# Side-chain changes in a minibinder against a DUF1854 protein

The target, a DUF1854 domain-containing protein from a Planctomycetales bacterium: MSQPNSDFAPHIQLERDHWGRLVFEDHSGRHENVSVQAIFPLSDPDHWIAITNAAGRELALFEDPGSLAPAARQMLRDELRRRTFVPEILRIVRFSGHTTPCEWQIETDRGPTRIVLKSDDDVRRLSGDRILIHDAQRTRYLIPNLAALDAKTRRIVEWYV

The starting minibinder, 63 residues long: MDEIIEIMEKILKSSKDIDSAKSKIRKLLYYADIELVSDKENAEPLKKYRKKYLKILKKLKKK

Here is the predicted structure of the unmutated complex.
Amino acid sequence: MSQPNSDFAPHIQLERDHWGRLVFEDHSGRHENVSVQAIFPLSDPDHWIAITNAAGRELALFEDPGSLAPAARQMLRDELRRRTFVPEILRIVRFSGHTTPCEWQIETDRGPTRIVLKSDDDVRRLSGDRILIHDAQRTRYLIPNLAALDAKTRRIVEWYV
Amino acid sequence: MDEIIEIMEKILKSSKDIDSAKSKIRKLLYYADIELVSDKENAEPLKKYRKKYLKILKKLKKK
């Protein structure tokens, strides 16, 4: 006769207070002004999500947030997007030509910039339609959805992938 | 470069408390992910670091 497992129904809730700060509630209580972080923001952005308090203490670690209620899961995704450290390319304004080394003038979510590609291998497809670009100065840029780009930008990127 | 695994082990040995160790390891893995993903080998090395992180978390829970 096997002993039943403990009943476990974690009360996991995410919400924003009227100041817009993230509030996390679990079985240990209500935690205000928390931060979220993807531990693998490029290689595995949808898994291994940490929630930390203002002092940096880990309150929770979600290997797969798919077990959370849909509203909590969406709030995590929204907050992670706001806190990403990898700039996202919105469009290519100008490029010097397809042959590497080449230069792109781009607009990003962090403002306009100019990057140099040394090799065709600096443009890489990740899982799905995500594209990673490595510039000559060791900065990484992400296109989160190749199909969502304007046609000009998409054609330039598709030359390399 | 297994240097990242060596650093995780050093953090585990030198940290005075579990929360400090977790915080340092999370930061290490975050920046390793950003730096290594552009290489052709990004999926396999990051899986190894992920497995090591799980083992470290299990050790820290045992206290």
């Amino acid at each position: 006769m096997s002993q039943p497992n403990s009943d476990f129904a974690p009360h996991i809730q995410l919400e924003r207070d009227h100041w817009g700060r993230l509030v996390f509630e679990d079985h240990s209580g209500r935690h205000e002004n928390v931060s979220v972080q993807a531990i693998f923001p490029l290689s595995d952005p949808d898994h291994w999500i940490a929630i930390t308090n203002a002092a940096g203490r880990e309150l929770a670690l979600f290997e797969d947030p798919g077990s959370l209620a849909p509203a909590a899961r969406q709030m995590l995704r929204d907050e992670l997007r706001r806190r990403t450290f990898v700039p996202e390319i919105l469009r290519i304004v100008r490029f010097s030509g397809h042959t590497t080394p080449c230069e792109w003038q781009i607009e990003t979510d962090r403002g306009p910039t100019r990057i140099v590609l040394k090799s065709d291998d600096d443009v890489r497809r990740l899982s799905g339609d995500r594209i990673l670009i490595h510039d000559a100065q060791r900065t990484r840029y992400l296109i989160p959805n190749l199909a969502a780009l304007d046609a000009k930008t998409r054609r330039i990127v598709e030359w390399y992938v | 470069m297994d240097e990242i695994i060596e650093i995780m082990e050093k953090i585990l040995k030198s940290s005075k408390d579990i929360d400090s160790a977790k915080s340092k390891i999370r930061k290490l893995l975050y920046y390793a992910d950003i730096e290594l993903v552009s290489d052709k080998e990004n999926a396999e090395p990051l899986k190894k670091y992920r497995k090591k992180y799980l083992k470290i978390l299990k050790k820290l829970k045992k206290k």

The site centres on a target loop, where hydrophobic Ile39, Phe40, Pro41 and Leu42 lead into polar Ser43 and Asp44. Around it lie the target's Trp48 and charged residues such as Arg57, Glu58 and Arg140. The binder meets this surface mainly with its second and third helices.

All structures and binding effects here, however believable, are computed rather than measured. Each trial makes changes to the binder's best version so far, called the current lead.

## Trial 1: serine 38 to glycine

What happens when this loop residue loses its side chain?

Prediction: Computed binding goes up, and Gly38 is kept. Serine's hydrogen bond to target Arg140 gives way to one from the glycine backbone to target Arg124, perhaps because glycine lets the loop turn more freely. Elsewhere, binder Leu57 meets target Leu61, while binder Arg50 leaves target Trp48.

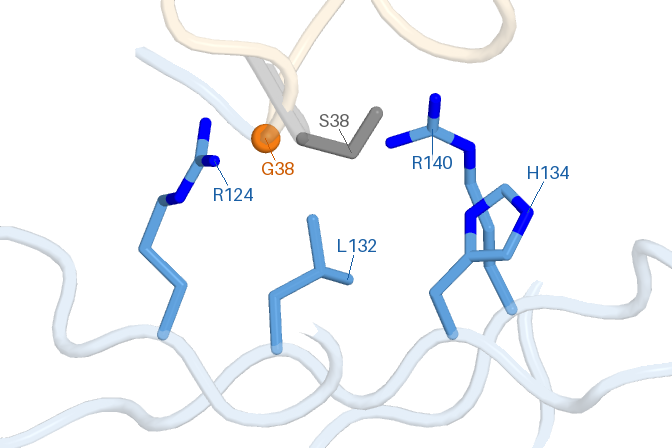
Serine 38 to glycine, with the old side chain gray, the new residue orange, and target Arg124, Leu132, His134 and Arg140 blue. The close-ups each come from a single predicted structure, whose polar contacts are dashed; the text follows the consensus of the predictions, so the two can differ.

## Trial 2: isoleucine 34 to glutamate

How does a charge fare at this spot in helix 2?

Prediction: It brings a large predicted loss. Ile34 rests against target Pro41 and Phe85, whereas the variant cannot be placed reliably. Burying a carboxylate against those nonpolar rings is probably costly.

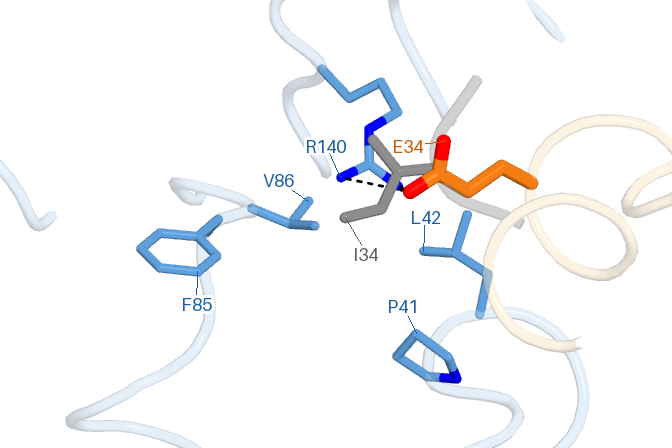
Isoleucine 34 to glutamate, with target Pro41, Leu42, Phe85, Val86 and Arg140.

## Trial 3: leucine 54 to lysine

What does a positive charge do here in helix 3?

Prediction: The variant is predicted to bind more tightly and becomes the current lead. Like leucine, lysine lies against target Trp48, but it adds a salt bridge to target Glu63. Its hydrocarbon stem and charged tip seem to suit both neighbours, although binder Val37 loses touch with target Leu126.

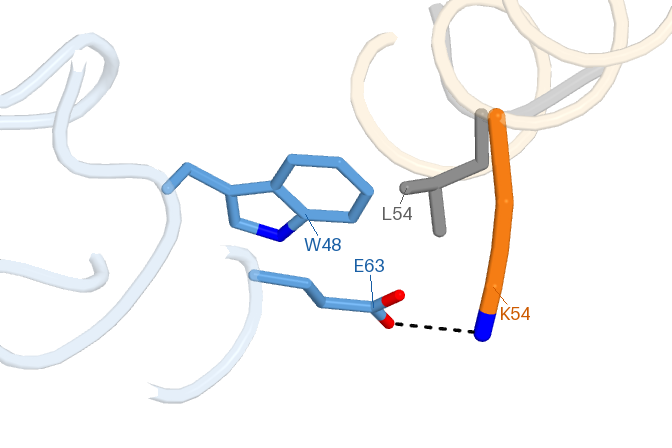
Leucine 54 to lysine, with target Trp48 and Glu63.

## Trial 4: aspartate 39 to serine

Does removing this loop charge matter?

Prediction: Computed binding stays about level, and the current lead stands. Both residues only graze target Arg124, so the charge probably contributes little. Binder Val37 regains its contact with target Leu126.

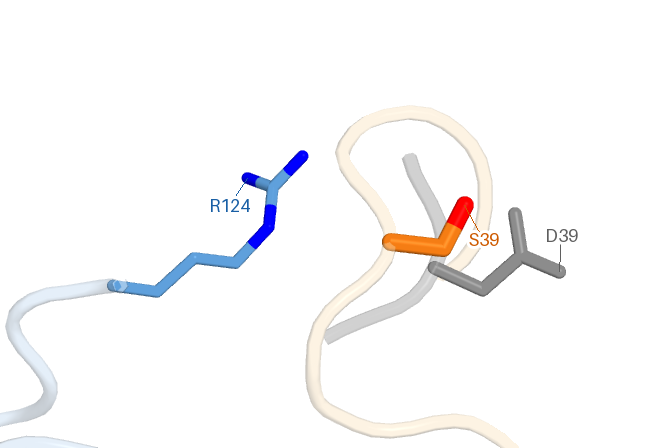
Aspartate 39 to serine, with target Arg124.

## Trial 5: valine 37 to alanine, aspartate 39 to serine, alanine 43 to leucine, lysine 55 to glutamate

What do these changes do together?

Prediction: They are expected to help, and all four are carried forward. Ala37 keeps valine's contacts with target Leu42 and Ser43, Ser39 still only brushes target Arg124, and binder positions 43 and 55 make no lasting contact before or after. Binder Ile34 now reaches target Leu42. A smaller residue at 37 may let the helix settle closer, but no single change can be credited.

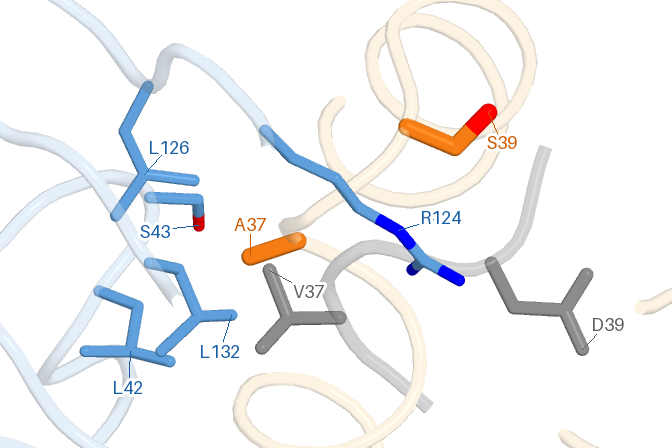
Valine 37 to alanine and aspartate 39 to serine, with target Leu42, Ser43 and Arg124.

## Trial 6: lysine 22 to arginine

Does the kind of positive group matter?

Prediction: Little difference is expected, so Lys22 stays. Either residue forms a salt bridge with target Glu58. The binder also loses the Ile34 backbone hydrogen bond to target Arg140 and the Ala37 contact with target Ser43, at no evident cost.

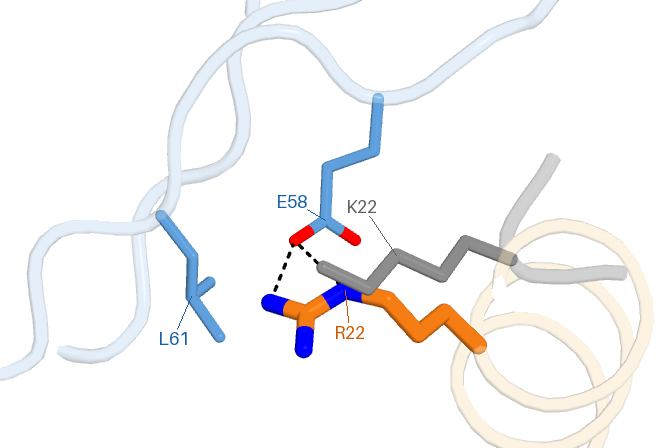
Lysine 22 to arginine, with target Glu58 and Leu61.

## Trial 7: serine 20 to glutamate

What follows from adding an acid early in helix 2?

Prediction: Computed binding hardly moves, and the change is dropped. Neither residue engages the target steadily, which probably explains the indifference.

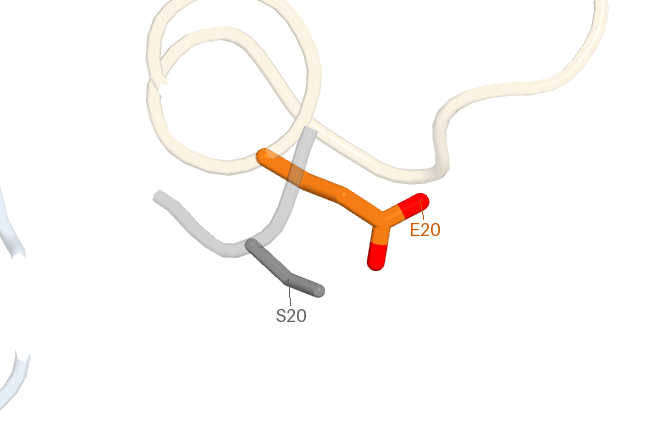
Serine 20 to glutamate, with no target residue near enough to draw.

## Trial 8: glutamate 35 to methionine

How does a nonpolar chain compare with this acid?

Prediction: The two are predicted to bind about equally, and Glu35 stays. Methionine gives up the salt bridge to target Arg140 and only skims target Arg124. The backbone hydrogen bonds from binder Ile34 and Gly38 disappear too. The contacts do not explain why this costs so little.

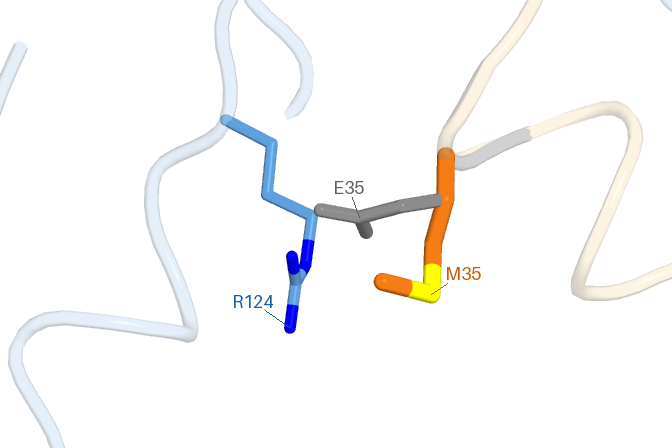
Glutamate 35 to methionine near target Arg124, with the old binder overlaid on the new pose.

## Trial 9: leucine 46 to phenylalanine

What does an aromatic ring do here?

Prediction: There is no clear predicted gain or loss, so Leu46 remains. Leucine scarcely reaches target Ser43, while phenylalanine sits against both it and Phe40. Binder Leu43 and Arg50 also gain contacts, but Ala37, Gly38 and Leu57 lose some, so the effects may cancel.

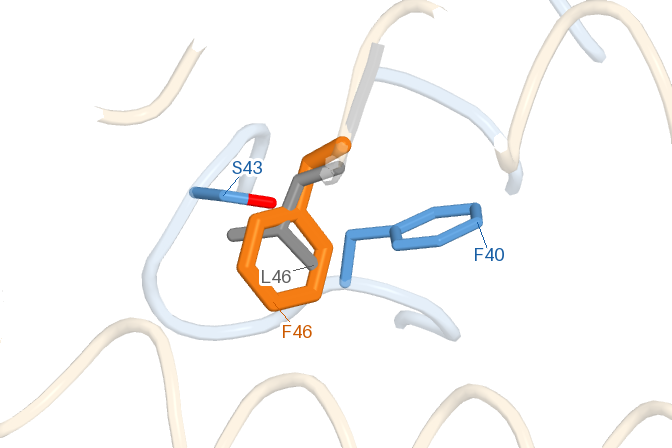
Leucine 46 to phenylalanine near target Phe40 and Ser43, with the old binder overlaid on the new pose.

## Trial 10: arginine 26 to valine, tyrosine 30 to tryptophan, aspartate 33 to lysine, isoleucine 34 to aspartate

What comes of resurfacing this face of helix 2?

Prediction: The variant is expected to be a far weaker binder, and its pose shifts. Position 26 loses its salt bridge to target Glu58, and position 33 its hydrogen bonds to target Leu42 and Ser43. Trp30 merely brushes target Ser127, where tyrosine lay against Gln37 and Pro41. Asp34 trades target Pro41 and Leu42 for Ser43 and Ser127. The blame cannot be assigned to one change.

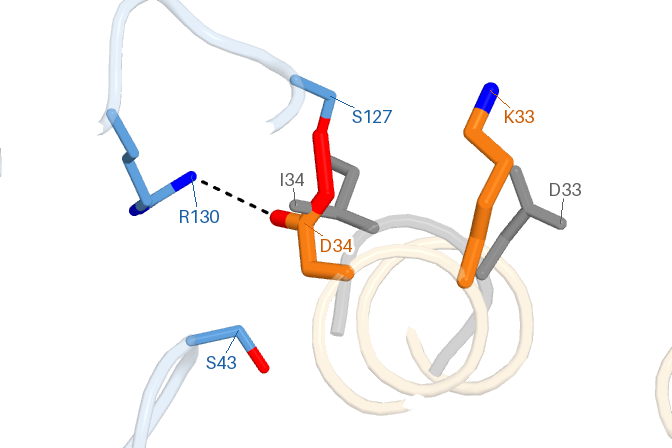
Isoleucine 34 to aspartate and aspartate 33 to lysine, with target Ser43, Ser127 and Arg130 and the old binder overlaid on the new pose.

## Trial 11: aspartate 19 to glutamine, aspartate 33 to tryptophan, alanine 37 to histidine, glycine 38 to asparagine

How do four larger residues fare?

Prediction: Computed binding goes down sharply, leaving no dependable pose. In the current lead, Asp19 pairs with target Arg57, Asp33 and Ala37 meet the central loop, and Gly38 bonds to target Arg124. Crowding at that loop is a possible cause, though no change is isolated.

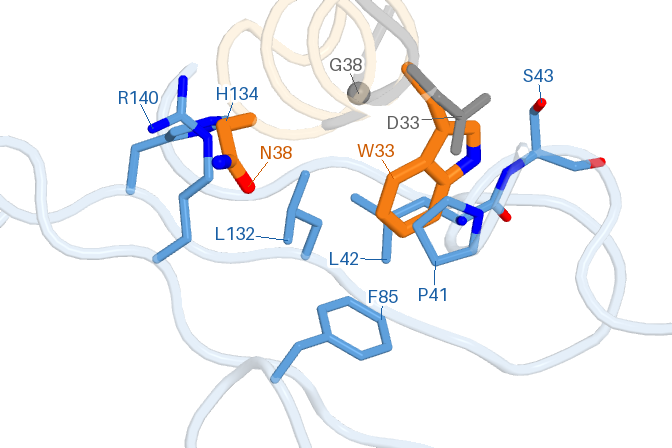
Aspartate 33 to tryptophan and glycine 38 to asparagine, overlaid on the earlier pose, with target Pro41, Leu42, Ser43 and Arg140.

## Trial 12: aspartate 33 to arginine

What if this charge alone is reversed?

Prediction: The reversal is expected to hurt badly. Asp33 nestles against target residues 40 to 43, hydrogen bonding to the backbone of Leu42 and Ser43 and to the Ser43 side chain. Arginine makes no stable contact, and the binder sits differently. A short carboxylate can accept bonds from backbone NH groups, a role arginine is unlikely to fill.

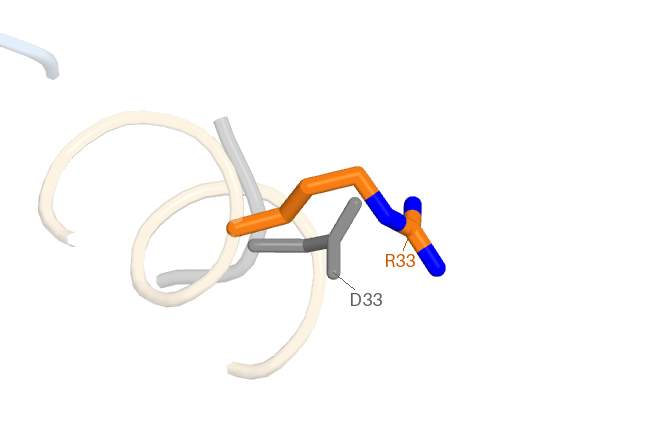
Aspartate 33 to arginine, with the old binder overlaid on the new pose and no target residue near enough to draw.

## Trial 13: glutamate 35 to alanine

What does trimming this side chain do?

Prediction: Binding is predicted to be much the same, and the current lead holds. The salt bridge to target Arg140 goes, as does binder Ala37's contact with target Ser43. Together with the methionine result, this suggests the bridge is dispensable.

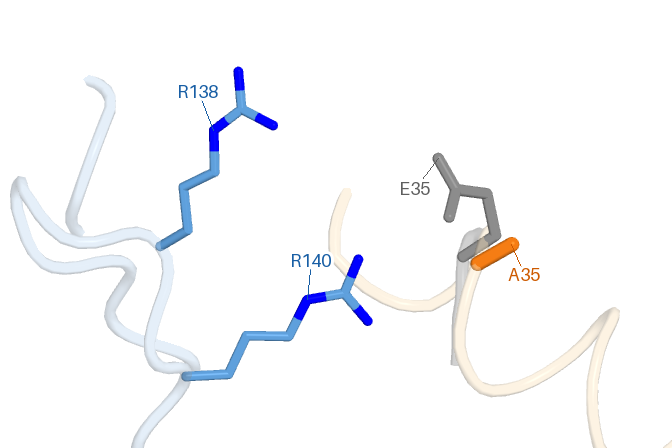
Glutamate 35 to alanine, with target Arg138 and Arg140.

## Trial 14: aspartate 19 to glutamate

Does a longer acid make a difference?

Prediction: The change is expected to be roughly neutral and is not kept. Glutamate still lies against target Arg57, but swaps the salt bridge for a hydrogen bond to the backbone of target Glu58, possibly an even trade. Binder Gly38 loses its bond to target Arg124.

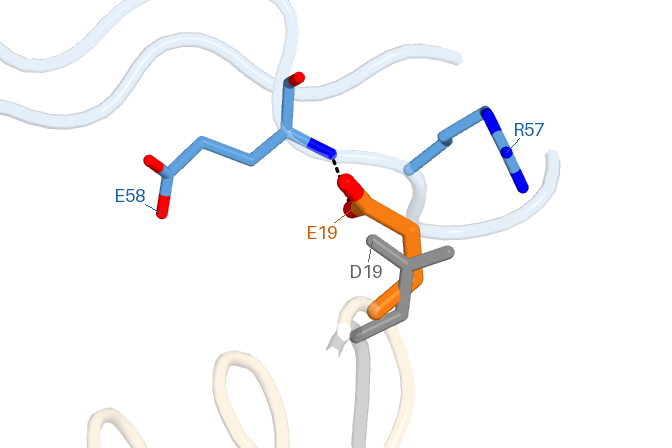
Aspartate 19 to glutamate, with target Arg57 and Glu58.

## Trial 15: arginine 26 to glycine, aspartate 33 to leucine, glutamate 35 to tryptophan, arginine 50 to methionine

What happens when four charged residues become neutral?

Prediction: A large predicted loss follows, with no trustworthy placement. The changes remove Asp33's hydrogen-bonding group and the salt-bridge partners of target Glu58, Arg140 and Asp44. Nonpolar groups presumably cannot stand in for them all, but the individual effects are not separable.

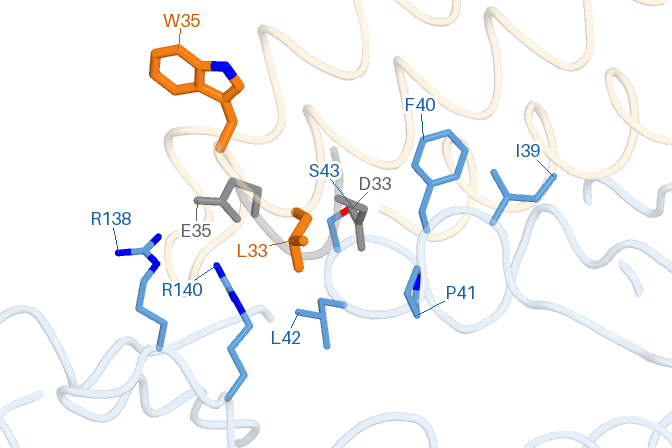
Aspartate 33 to leucine and glutamate 35 to tryptophan, overlaid on the earlier pose, with target Ile39 through Ser43, Arg138 and Arg140.

## Trial 16: aspartate 33 to alanine

How does a small, helix-friendly residue do here?

Prediction: The variant is predicted to bind far more weakly. Ala33 holds none of aspartate's contacts with the target loop, and the pose changes. Since alanine adds neither bulk nor positive charge, the missing carboxylate is the likeliest explanation for both this result and arginine's.

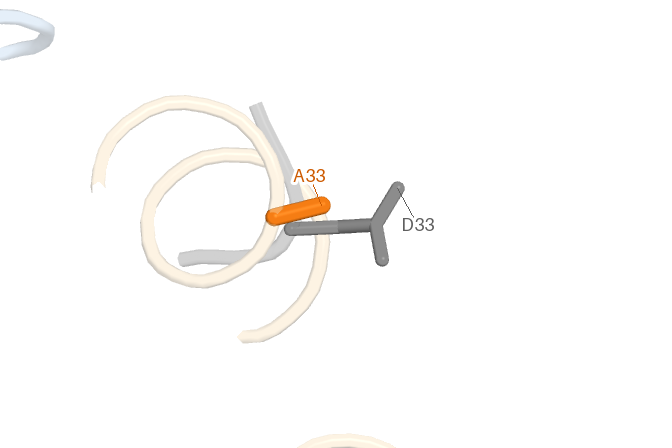
Aspartate 33 to alanine, with the old binder overlaid on the new pose and no target residue near enough to draw.

## Trial 17: aspartate 19 to lysine, isoleucine 34 to leucine, alanine 37 to glutamine, leucine 46 to alanine

What does a charge reversal do alongside three changes of shape?

Prediction: Computed binding falls steeply. Lys19 still touches target Arg57 but loses the salt bridge, and Gln37 keeps target Leu42 but not Ser43. Leu34 retains isoleucine's contacts, and position 46 stays marginal. Repulsion from Arg57 or crowding at 37 may contribute, but the contacts hardly explain so large a drop.

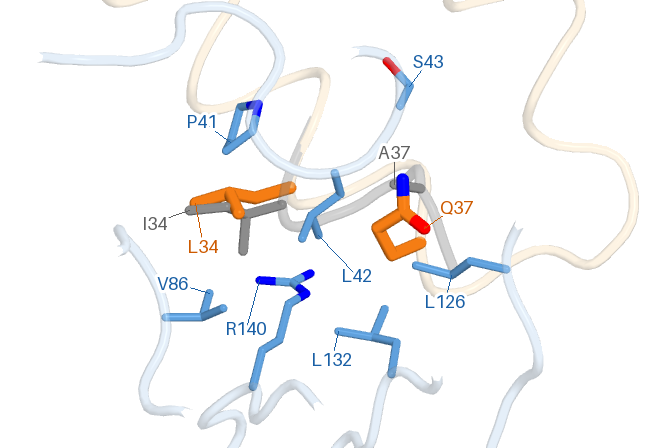
Isoleucine 34 to leucine and alanine 37 to glutamine, with target Pro41, Leu42, Ser43 and Arg140.

## Trial 18: serine 23 to alanine, arginine 26 to tyrosine, isoleucine 34 to threonine, glutamate 35 to aspartate

How does helix 2 take this combination?

Prediction: It is expected to make a much weaker binder. Tyr26 touches target Gln37 and Ile39 but lacks arginine's bonds to Glu58 and Gly56. Thr34 keeps only target Leu42, losing Pro41 and Arg140. Asp35 preserves the salt bridge to Arg140, while Ala23 loses a glancing contact and Gly38 its backbone bond. Positions 26 and 34 are plausible culprits, though neither is isolated here.

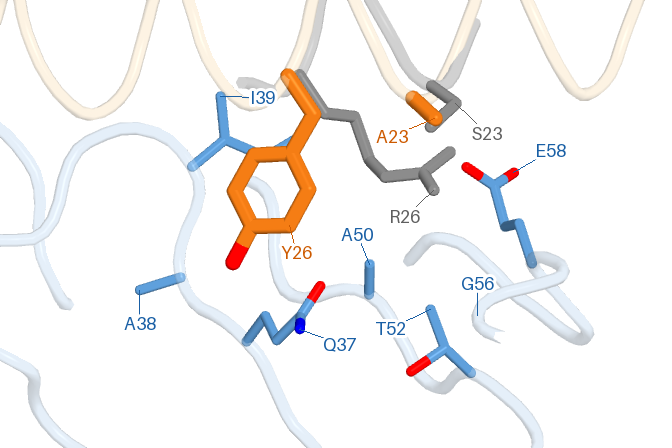
Arginine 26 to tyrosine and serine 23 to alanine, with target Gln37, Ile39, Gly56 and Glu58.

## The final design

The best design overall is the one from trial 5: MDEIIEIMEKILKSSKDIDSAKSKIRKLLYYADIELAGSKENLEPLKKYRKKYKEILKKLKKK

It carries serine 38 to glycine, leucine 54 to lysine, valine 37 to alanine, aspartate 39 to serine, alanine 43 to leucine and lysine 55 to glutamate. It is predicted to bind far more tightly than the start, with a confidently modelled interface.

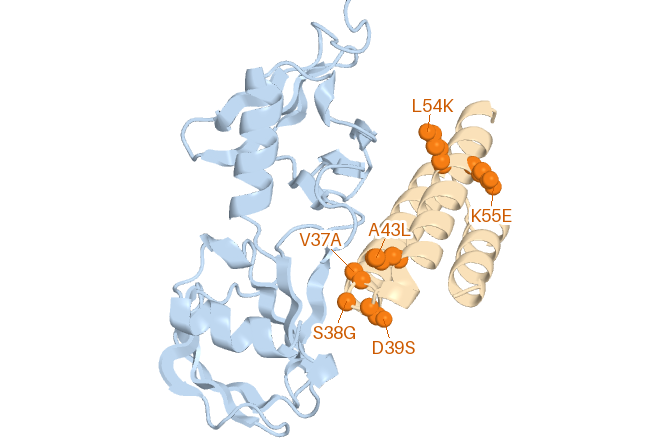
The final complex, with the target pale blue, the binder pale orange and side chains that differ from the start as orange spheres.

## What this target wants from a binder

The predictions most clearly favor aspartate at binder position 33, hydrogen bonded to target Leu42 and Ser43, and a hydrophobic residue such as isoleucine at 34, against target Pro41. Single changes also support glycine at 38 and lysine at 54, which spans target Trp48 and Glu63.

Combined changes suggest, less firmly, keeping a small residue at 37, arginine at 26 facing target Glu58, and an acid at 19 facing target Arg57. Binder Leu29, Tyr30, Tyr53 and Leu57 supply further packing, and Arg50 pairs with target Asp44, though none is tested alone.

The single changes tried at 19, 20, 22, 35, 39 and 46 leave predicted binding about level. What the predictions disfavor is removing the carboxylate at 33, putting an acid at 34, or replacing several central contacts at once.